# Designing a helical minibinder against ribosomal protein uS8

This site on the bacterial small ribosomal subunit protein uS8 poses a problem of mixed chemistry. Charged side chains, amides and exposed backbone lie alongside a few nonpolar patches, so a binder has to cover the surface while satisfying the polar groups it buries. All structures and binding effects described here were computed, not measured.

Target sequence: MAHTDPIADMLTRIRNGAQRKKTSISFPASKLKLDVVRLLKEHGFVSSYEITEQDKKHTVTISLAMDGKRPVINGLDRISKPGQRSYVAVDELKHYRKRNHLTIISTSSGVMSTFQAIQNKTGGELICTIW

Starting binder: SRIERLLRLISRVLIKQAKDFSPREKRIIHYFLEEIYEEVTDKHPDFSNEELVEYFLESLRERFEKNGINRDDFLRELRRRLRELLKELN

The two are predicted to dock like this:
Amino acid sequence: MAHTDPIADMLTRIRNGAQRKKTSISFPASKLKLDVVRLLKEHGFVSSYEITEQDKKHTVTISLAMDGKRPVINGLDRISKPGQRSYVAVDELKHYRKRNHLTIISTSSGVMSTFQAIQNKTGGELICTIW
Amino acid sequence: SRIERLLRLISRVLIKQAKDFSPREKRIIHYFLEEIYEEVTDKHPDFSNEELVEYFLESLRERFEKNGINRDDFLRELRRRLRELLKELN
């Protein structure tokens, strides 16, 4: 039985919504989730997002970027999981680059793409990849 | 290296100035940034700072043209900002 993984839950909601061609998806907010969403927007997978509050609970709603009536996102995978964290040294980062993929890494300097991490010469924990 | 540092700086300027581009345009820009980084570091490690900026701007213009992106005012402003950056590195 898998342990609770809020990032995996978010990615599953996004994947299911994209497969059903939904234009928006909501989930509980967190710092790491918002960092991932910020990068998705910067890289053109999300068109916009907003945060709302009800009863001291924060919800983020993202609008998926669309190519016509079809979401741009083709897939998303969780890399690091509870019980199997994937830390990668800077010297190994280029082995995790995939053409036309956005791979997200959590570093001591913040959450960024693996390309940005290579440029900044910093390693970290691989979070997910989007294509 | 000097080339890698300059590429990092000019990439950040481009991303910041393109923050309101469409999702498709943003994807094109990020793919361009990865390709130009690899090309320059592999094939042009001895570019001067000025040669790199000119190569970057012309390559970006060509990528916009190839993809039907008409943003001449953006390219003009980007040139101005990158020229300003070069002055600060002296």

The 90-residue binder met the site with its first two helices. Each variant was built on the best design so far, the incumbent, and compared with it. Mutations always refer to the binder, as do residues numbered below 41; higher numbers belong to the target unless stated otherwise.

## Helix 2 and its neighbors

L33E+E34Y changed binder Leu33, which grazed the target's Phe115, and Glu34, which packed against that ring and formed a salt bridge with Arg97. The predicted effect was strongly negative. Glu33 packed against Phe115 and Tyr34 hydrogen-bonded to Arg97, but a neutral hydrogen bond was probably a poor substitute for the charge pair.

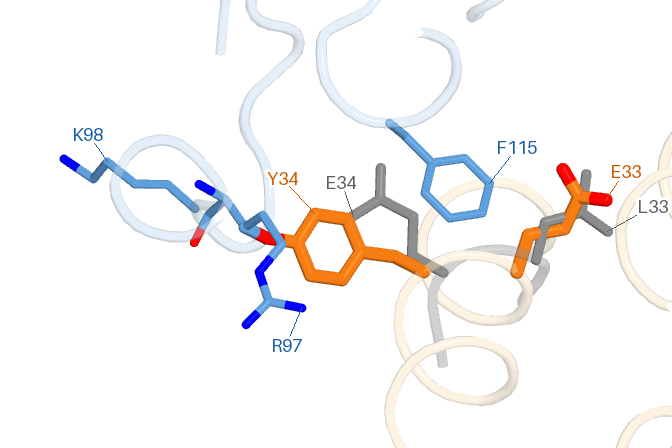
L33E+E34Y near the target's Arg97, Lys98 and Phe115, with old side chains gray, new ones orange and target residues blue. Each close-up shows one of several predicted models, with close polar atoms joined by dashes; the text follows the consensus of the predictions, so the two can differ.

I15F+E34A replaced Ile15, which rested against the target's Glu42 from helix 1, along with the salt-bridging Glu34. A large loss was predicted. The variant could not be placed with confidence, leaving it unclear whether the bulkier ring or the missing carboxylate mattered more.

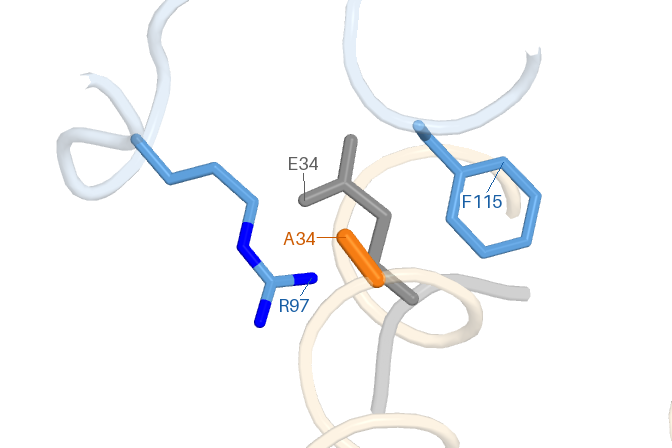
E34A beside the target's Arg97 and Phe115.

K26H+R83E altered Lys26, which lay near the like-charged Lys41, and the binder's Arg83, on helix 4 and without a steady target contact. This variant was expected to be a weaker binder. His26 only brushed Glu42, His43 and Gly44, while Ile15 left Glu42 and Arg27 traded backbone partners. Any relief of repulsion was apparently outweighed.

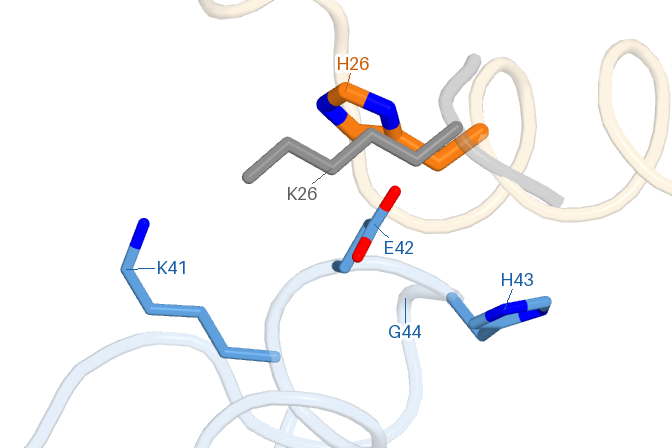
K26H with target residues Lys41, Glu42, His43 and Gly44.

Q17L+Y31Q changed Gln17, which had no lasting target contact, and Tyr31, which leaned on the target's Asn100. The modelled interface improved, and this became the incumbent. Gln31 hydrogen-bonded to Asn100, although Arg27 lost its bond to the Gly44 backbone. An amide may suit this polar loop better than a ring, but Leu17, still off the interface, could have helped by favoring helix.

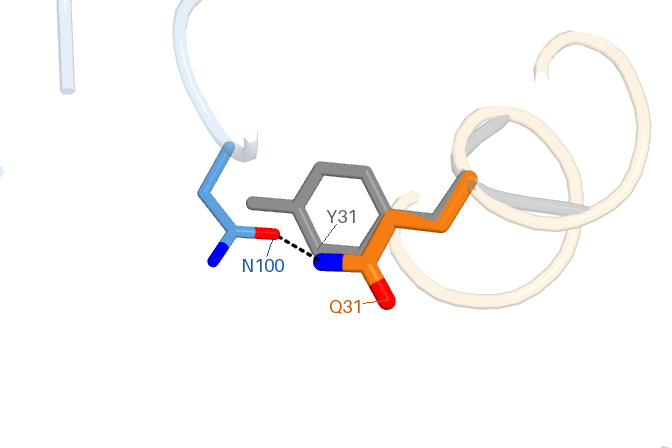
Y31Q next to the target's Asn100.

S11L+R27E replaced Ser11, at the edge of the target's Gln119, and Arg27, which lay across Gly44, Phe45 and Val72. The pair was predicted to be highly deleterious. No reliable pose emerged. Arginine can donate hydrogen bonds to backbone carbonyls that glutamate would repel, a plausible cause, though the larger Leu11 may have contributed.

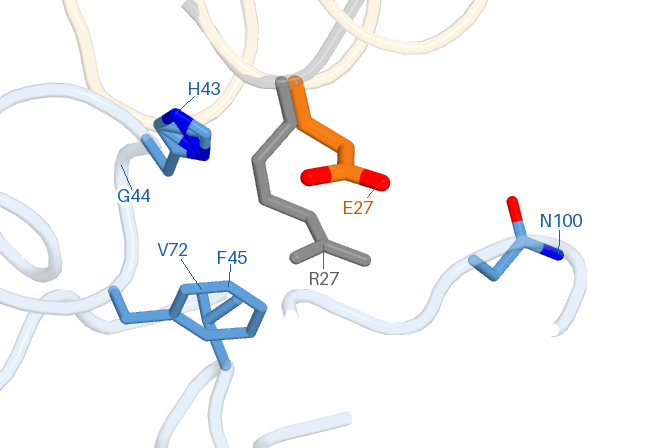
R27E laid onto the incumbent's pose, near target residues His43, Gly44, Phe45, Val72 and Asn100.

## The start of helix 1

E4H+L7K changed Glu4, salt-bridged to the target's Lys121, and Leu7, which made no steady contact. It was predicted to be neutral, so the incumbent stayed. His4 lost the bridge and Lys7 just reached Gln119. New hydrogen bonds from Ser11 to Gln119, and from Arg27 to the His43 and Asn100 backbones, may have compensated.

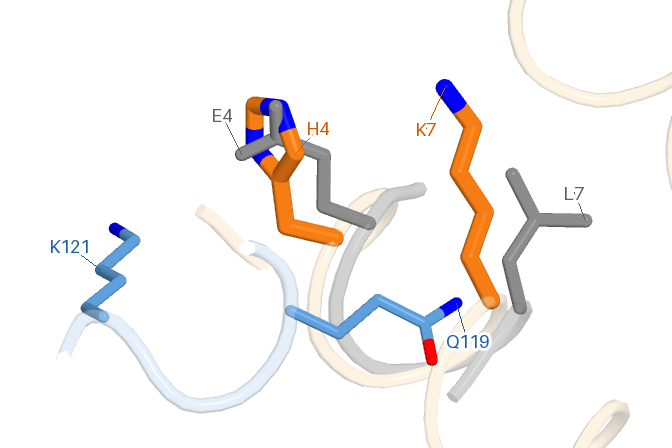
E4H+L7K near the target's Gln119 and Lys121.

## Around the target's Arg97 and Phe115

L33V+E34D shortened Leu33, at the rim of Phe115, and Glu34, the partner of Arg97. The modelled interface deteriorated sharply. Val33 packed on Phe115, but Asp34 merely skimmed Arg97 and its neighbors, and the binder shifted, losing helix 1 contacts with Lys121, Gln119 and Glu42. Aspartate kept the charge, so reach probably matters too.

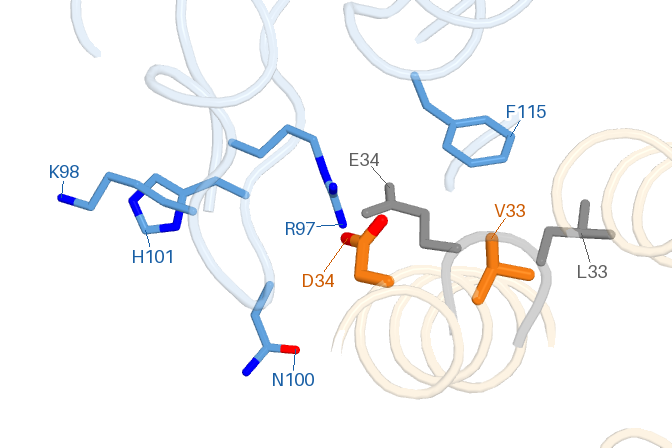
L33V+E34D among the target's Arg97, Lys98, Asn100, His101 and Phe115.

I15Y+E34Y put tyrosines in place of Ile15, on Glu42, and Glu34, between Arg97 and Phe115. The result was expected to be a much weaker binder. Tyr15 only grazed Phe115 and Gln116, while Tyr34 packed against Arg97, Arg99 and Phe115. Packing did not appear to replace charge pairing in this basic region.

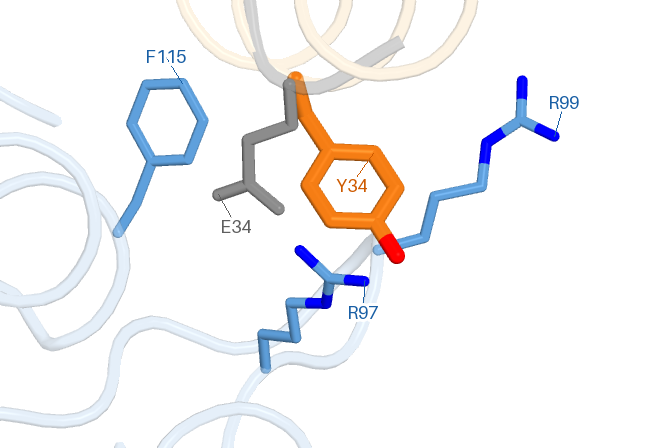
E34Y with the target's Arg97, Arg99 and Phe115.

P23Y+E34S changed Pro23, seated on the target's Gly44 and Ala65, and removed the Glu34 carboxylate from Arg97. The predicted loss was large. No trustworthy complex was obtained. Serine cannot form the salt bridge, and tyrosine may have crowded the space that proline occupied.

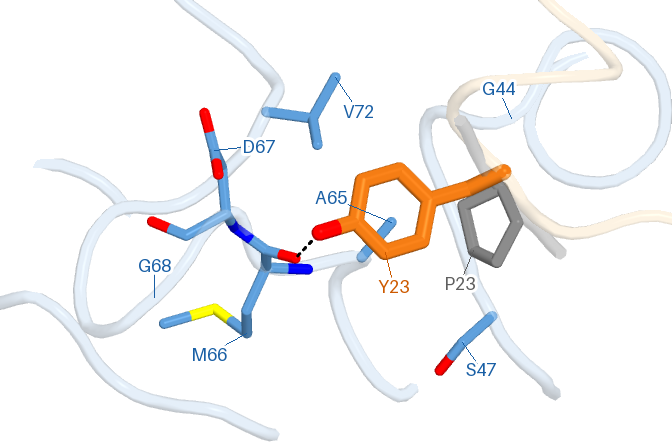
P23Y near target residues Gly44, Ser47, Ala65 and Val72.

P23M+E34N altered the same two contacts with a flexible side chain and a neutral amide. Its predicted effect was strongly negative. The binder again lacked a dependable pose, and with the Glu34 charge gone too, methionine could not be judged separately.

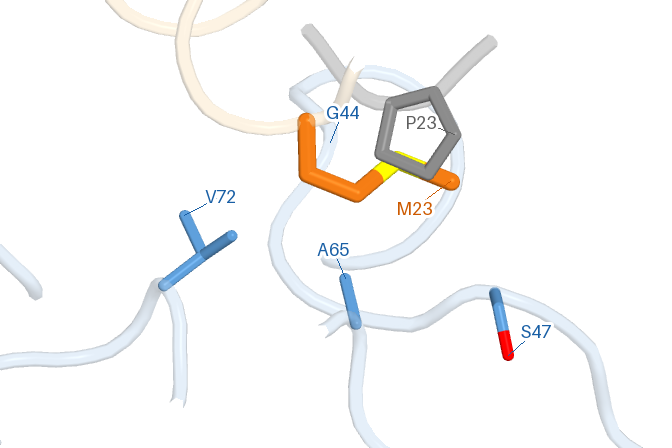
P23M beside the target's Gly44, Ser47, Ala65 and Val72.

E34A+Y37F truncated Glu34, the Arg97 partner, and removed the hydroxyl from Tyr37, which lay against Phe115 and Gln119. The combination was predicted to be severely deleterious. Phe37 kept both contacts and Ala34 still touched Phe115. With the packing preserved, the missing salt bridge was the likeliest cause.

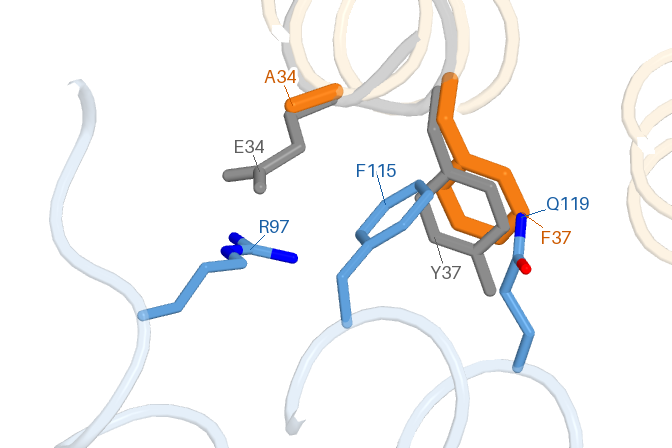
E34A+Y37F with the target's Arg97, Phe115 and Gln119.

## The target's Gln119 and Lys121

R8H+Y37G replaced Arg8, which packed on Gln119 and hydrogen-bonded to its backbone, and Tyr37, which covered Phe115 and Gln119. The modelled interface deteriorated. His8 kept only the packing, Gly37 made no steady contact, and Glu34 slipped off Phe115. Losing the ring for a helix-weakening glycine probably explained much of this.

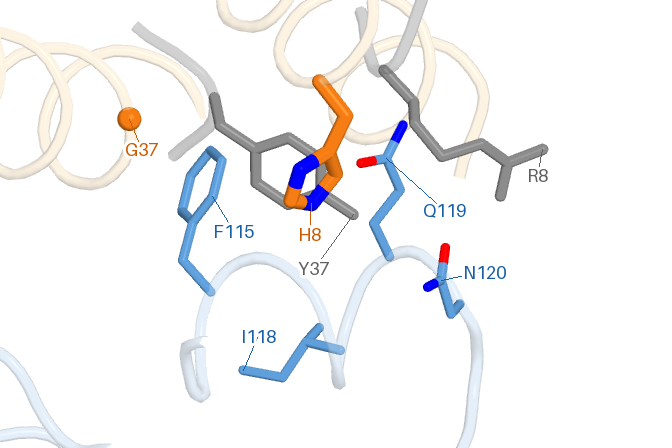
R8H+Y37G near the target's Phe115, Ile118, Gln119 and Asn120.

R5D+R8A changed Arg5, which had no regular target partner, and Arg8, with its packing and backbone bond to Gln119. A gain was predicted, and the variant became the incumbent. Asp5 took over the Lys121 salt bridge from Glu4, and Ala8 still packed on Gln119. Arg27 regained its bond to the Gly44 backbone, while Gln31 lost its bond to Asn100. Less positive charge near Lys121 may have helped, though neither mutation was tested alone.

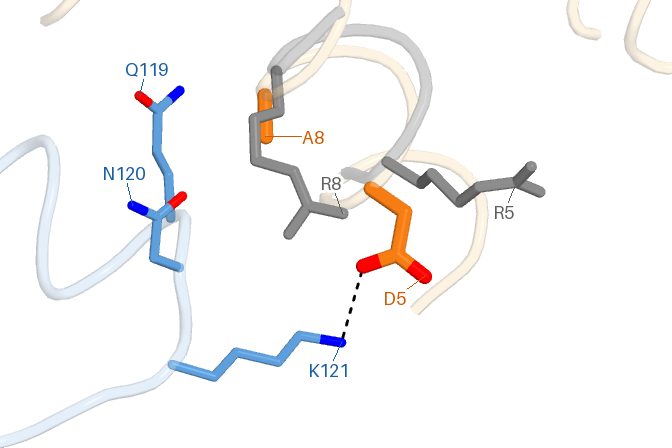
R5D+R8A with the target's Gln119, Asn120 and Lys121.

A8H+I15Y enlarged Ala8, against Gln119, and Ile15, against Glu42. This was expected to be a far weaker binder. His8 added a hydrogen bond to Asn120, but Tyr15 scarcely met Glu42, and His30 stopped packing there. Disruption around Glu42 may have outweighed several new polar contacts.

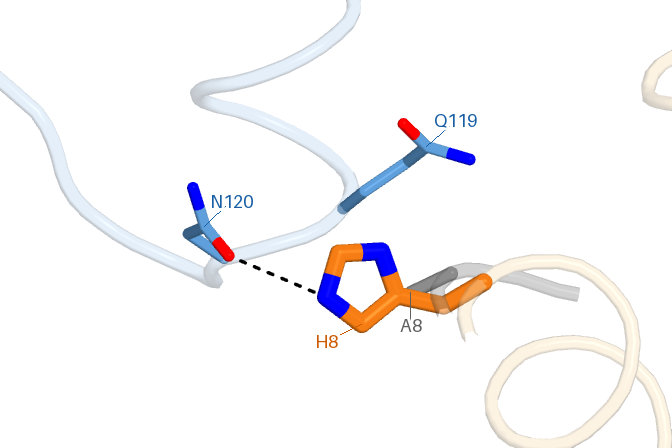
A8H beside the target's Gln119 and Asn120.

## The target's Glu42 and the Gly44 loop

S11V+P23D changed Ser11, just touching Gln119, and Pro23, which sat on Gly44, Ser47 and Ala65. No real change was predicted, and the incumbent was kept. Asp23 preserved the packing and hydrogen-bonded to Ser47, while Val11 stayed peripheral. Gains there may have been offset as Ile15 left Glu42 and Glu38 lost a salt bridge to Arg97.

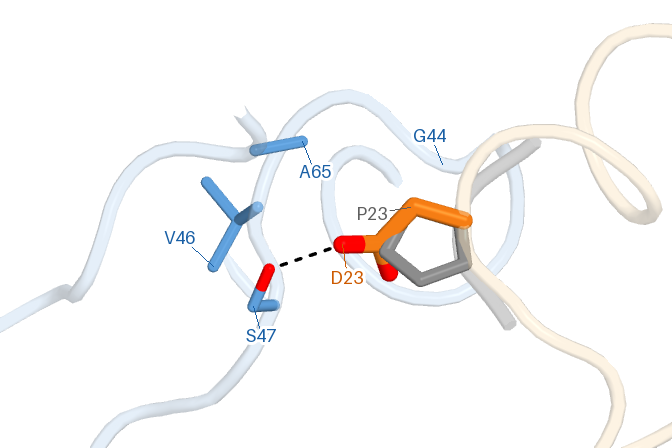
P23D with target residues Gly44, Val46, Ser47 and Ala65.

R27Q+E38R replaced Arg27, bonded to the Gly44 backbone and packed on Gly44 and Val72, and Glu38, paired with Arg97. The predicted effect was negative. Gln27 made only glancing contacts, and Arg38 placed a positive charge near Arg97. Either the shorter reach or the repulsion could have been responsible.

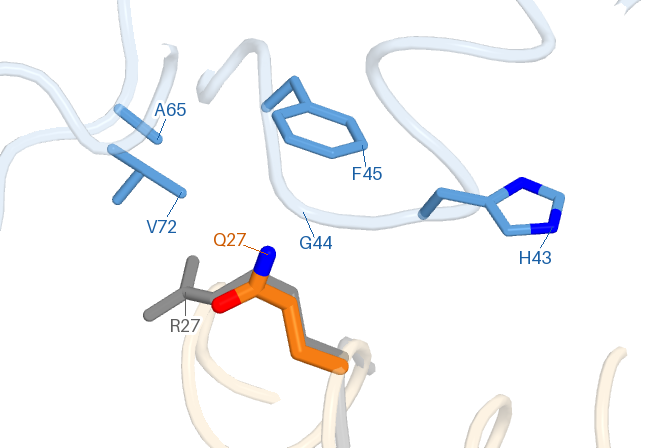
R27Q near the target's His43, Gly44, Phe45 and Val72.

A8S+R27Y changed Ala8, on Gln119, and Arg27, on Gly44 and Val72. The pair was predicted to be deleterious. Ser8 kept its contact, whereas Tyr27 packed on Phe45 without the backbone hydrogen bond. This pointed to position 27, where a rigid ring seemed unable to follow arginine's path along the loop.

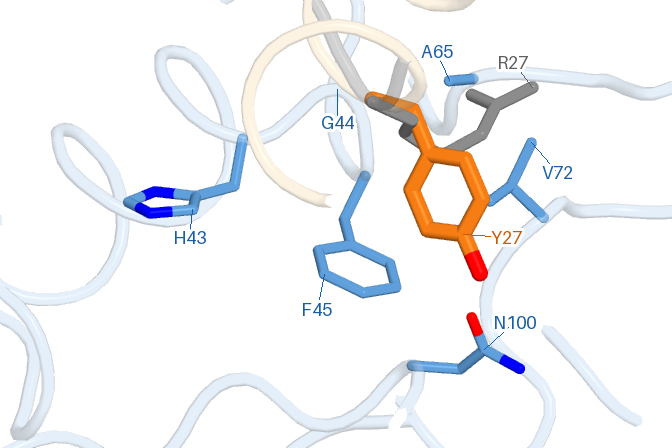
R27Y among the target's Gly44, Phe45, Val72 and Asn100.

D5E+I15R lengthened Asp5, the partner of Lys121, and replaced Ile15, on Glu42. The outcome was a predicted loss. Glu5 made no steady contact. Arg15 brushed Gln116 and Gln119 instead of pairing with Glu42, and His30 lost its packing on Glu42. Complementary charges evidently needed suitable geometry as well.

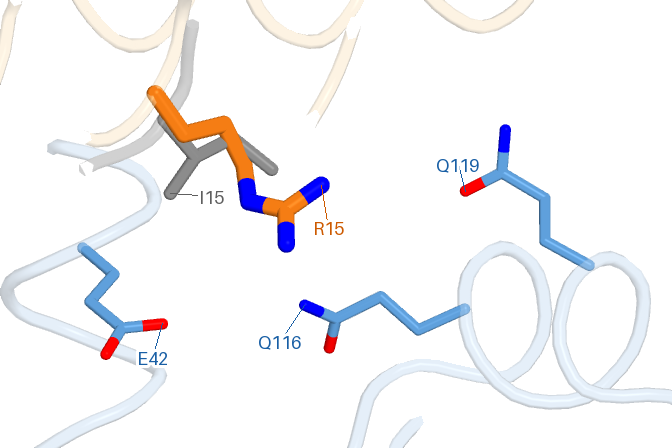
I15R with the target's Glu42, Gln116 and Gln119.

L7I+R27E changed Leu7, in light contact with Gln119, and Arg27, lying on Gly44 and Val72. A large loss was predicted. The variant had no convincing pose. Since L7I was a conservative change at the rim, the charge reversal was the more probable cause.

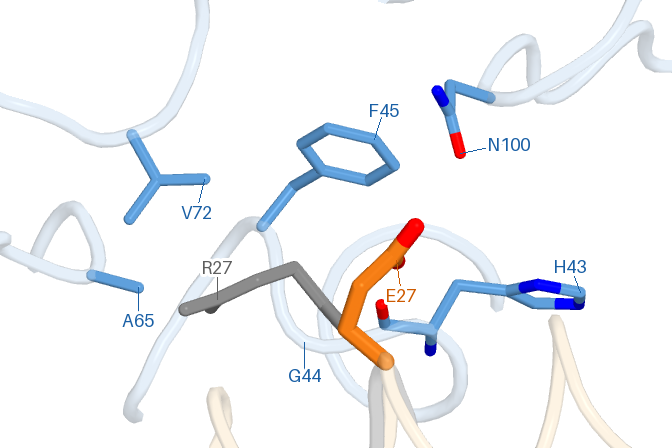
R27E laid onto the incumbent's pose, beside the target's His43, Gly44, Phe45 and Val72.

## What this surface asks of a binder

The best design carried R5D+R8A+Q17L+Y31Q. It had a confidently modelled interface and was expected to be a much stronger binder than the starting design.

Final binder: SRIEDLLALISRVLIKLAKDFSPREKRIIHQFLEEIYEEVTDKHPDFSNEELVEYFLESLRERFEKNGINRDDFLRELRRRLRELLKELN

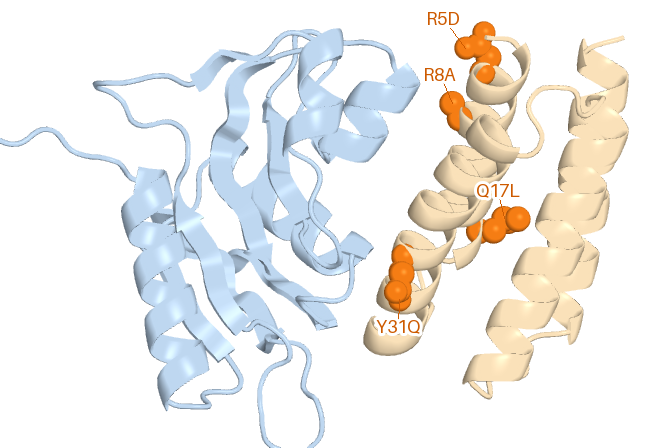
The final complex, with the target pale blue, the binder pale orange and side chains that differ from the start as orange spheres.

On helix 2, the predictions favored glutamate at position 34, long enough to pair with the target's Arg97 while lying against Phe115. Every variant that replaced it suffered a large predicted loss, though always with a second mutation. They also favored Glu38 near Arg97, a ring at 37 on Phe115, and arginine at 27 along the Gly44 loop. Glutamine was preferred at 31, in combination with Leu17. His30, never mutated, packed on Glu42 and His43 and bonded to the Glu42 backbone. Position 23 accommodated proline or aspartate.

On helix 1, the predictions favored aspartate at 5 for Lys121, alanine at 8 against Gln119, and a compact aliphatic residue such as Ile15 against Glu42. They argued against aromatics or arginine at 15, glycine at 37, positive charge facing Arg97 and, most strongly, an acid at 27 or a shortened or uncharged side chain at 34.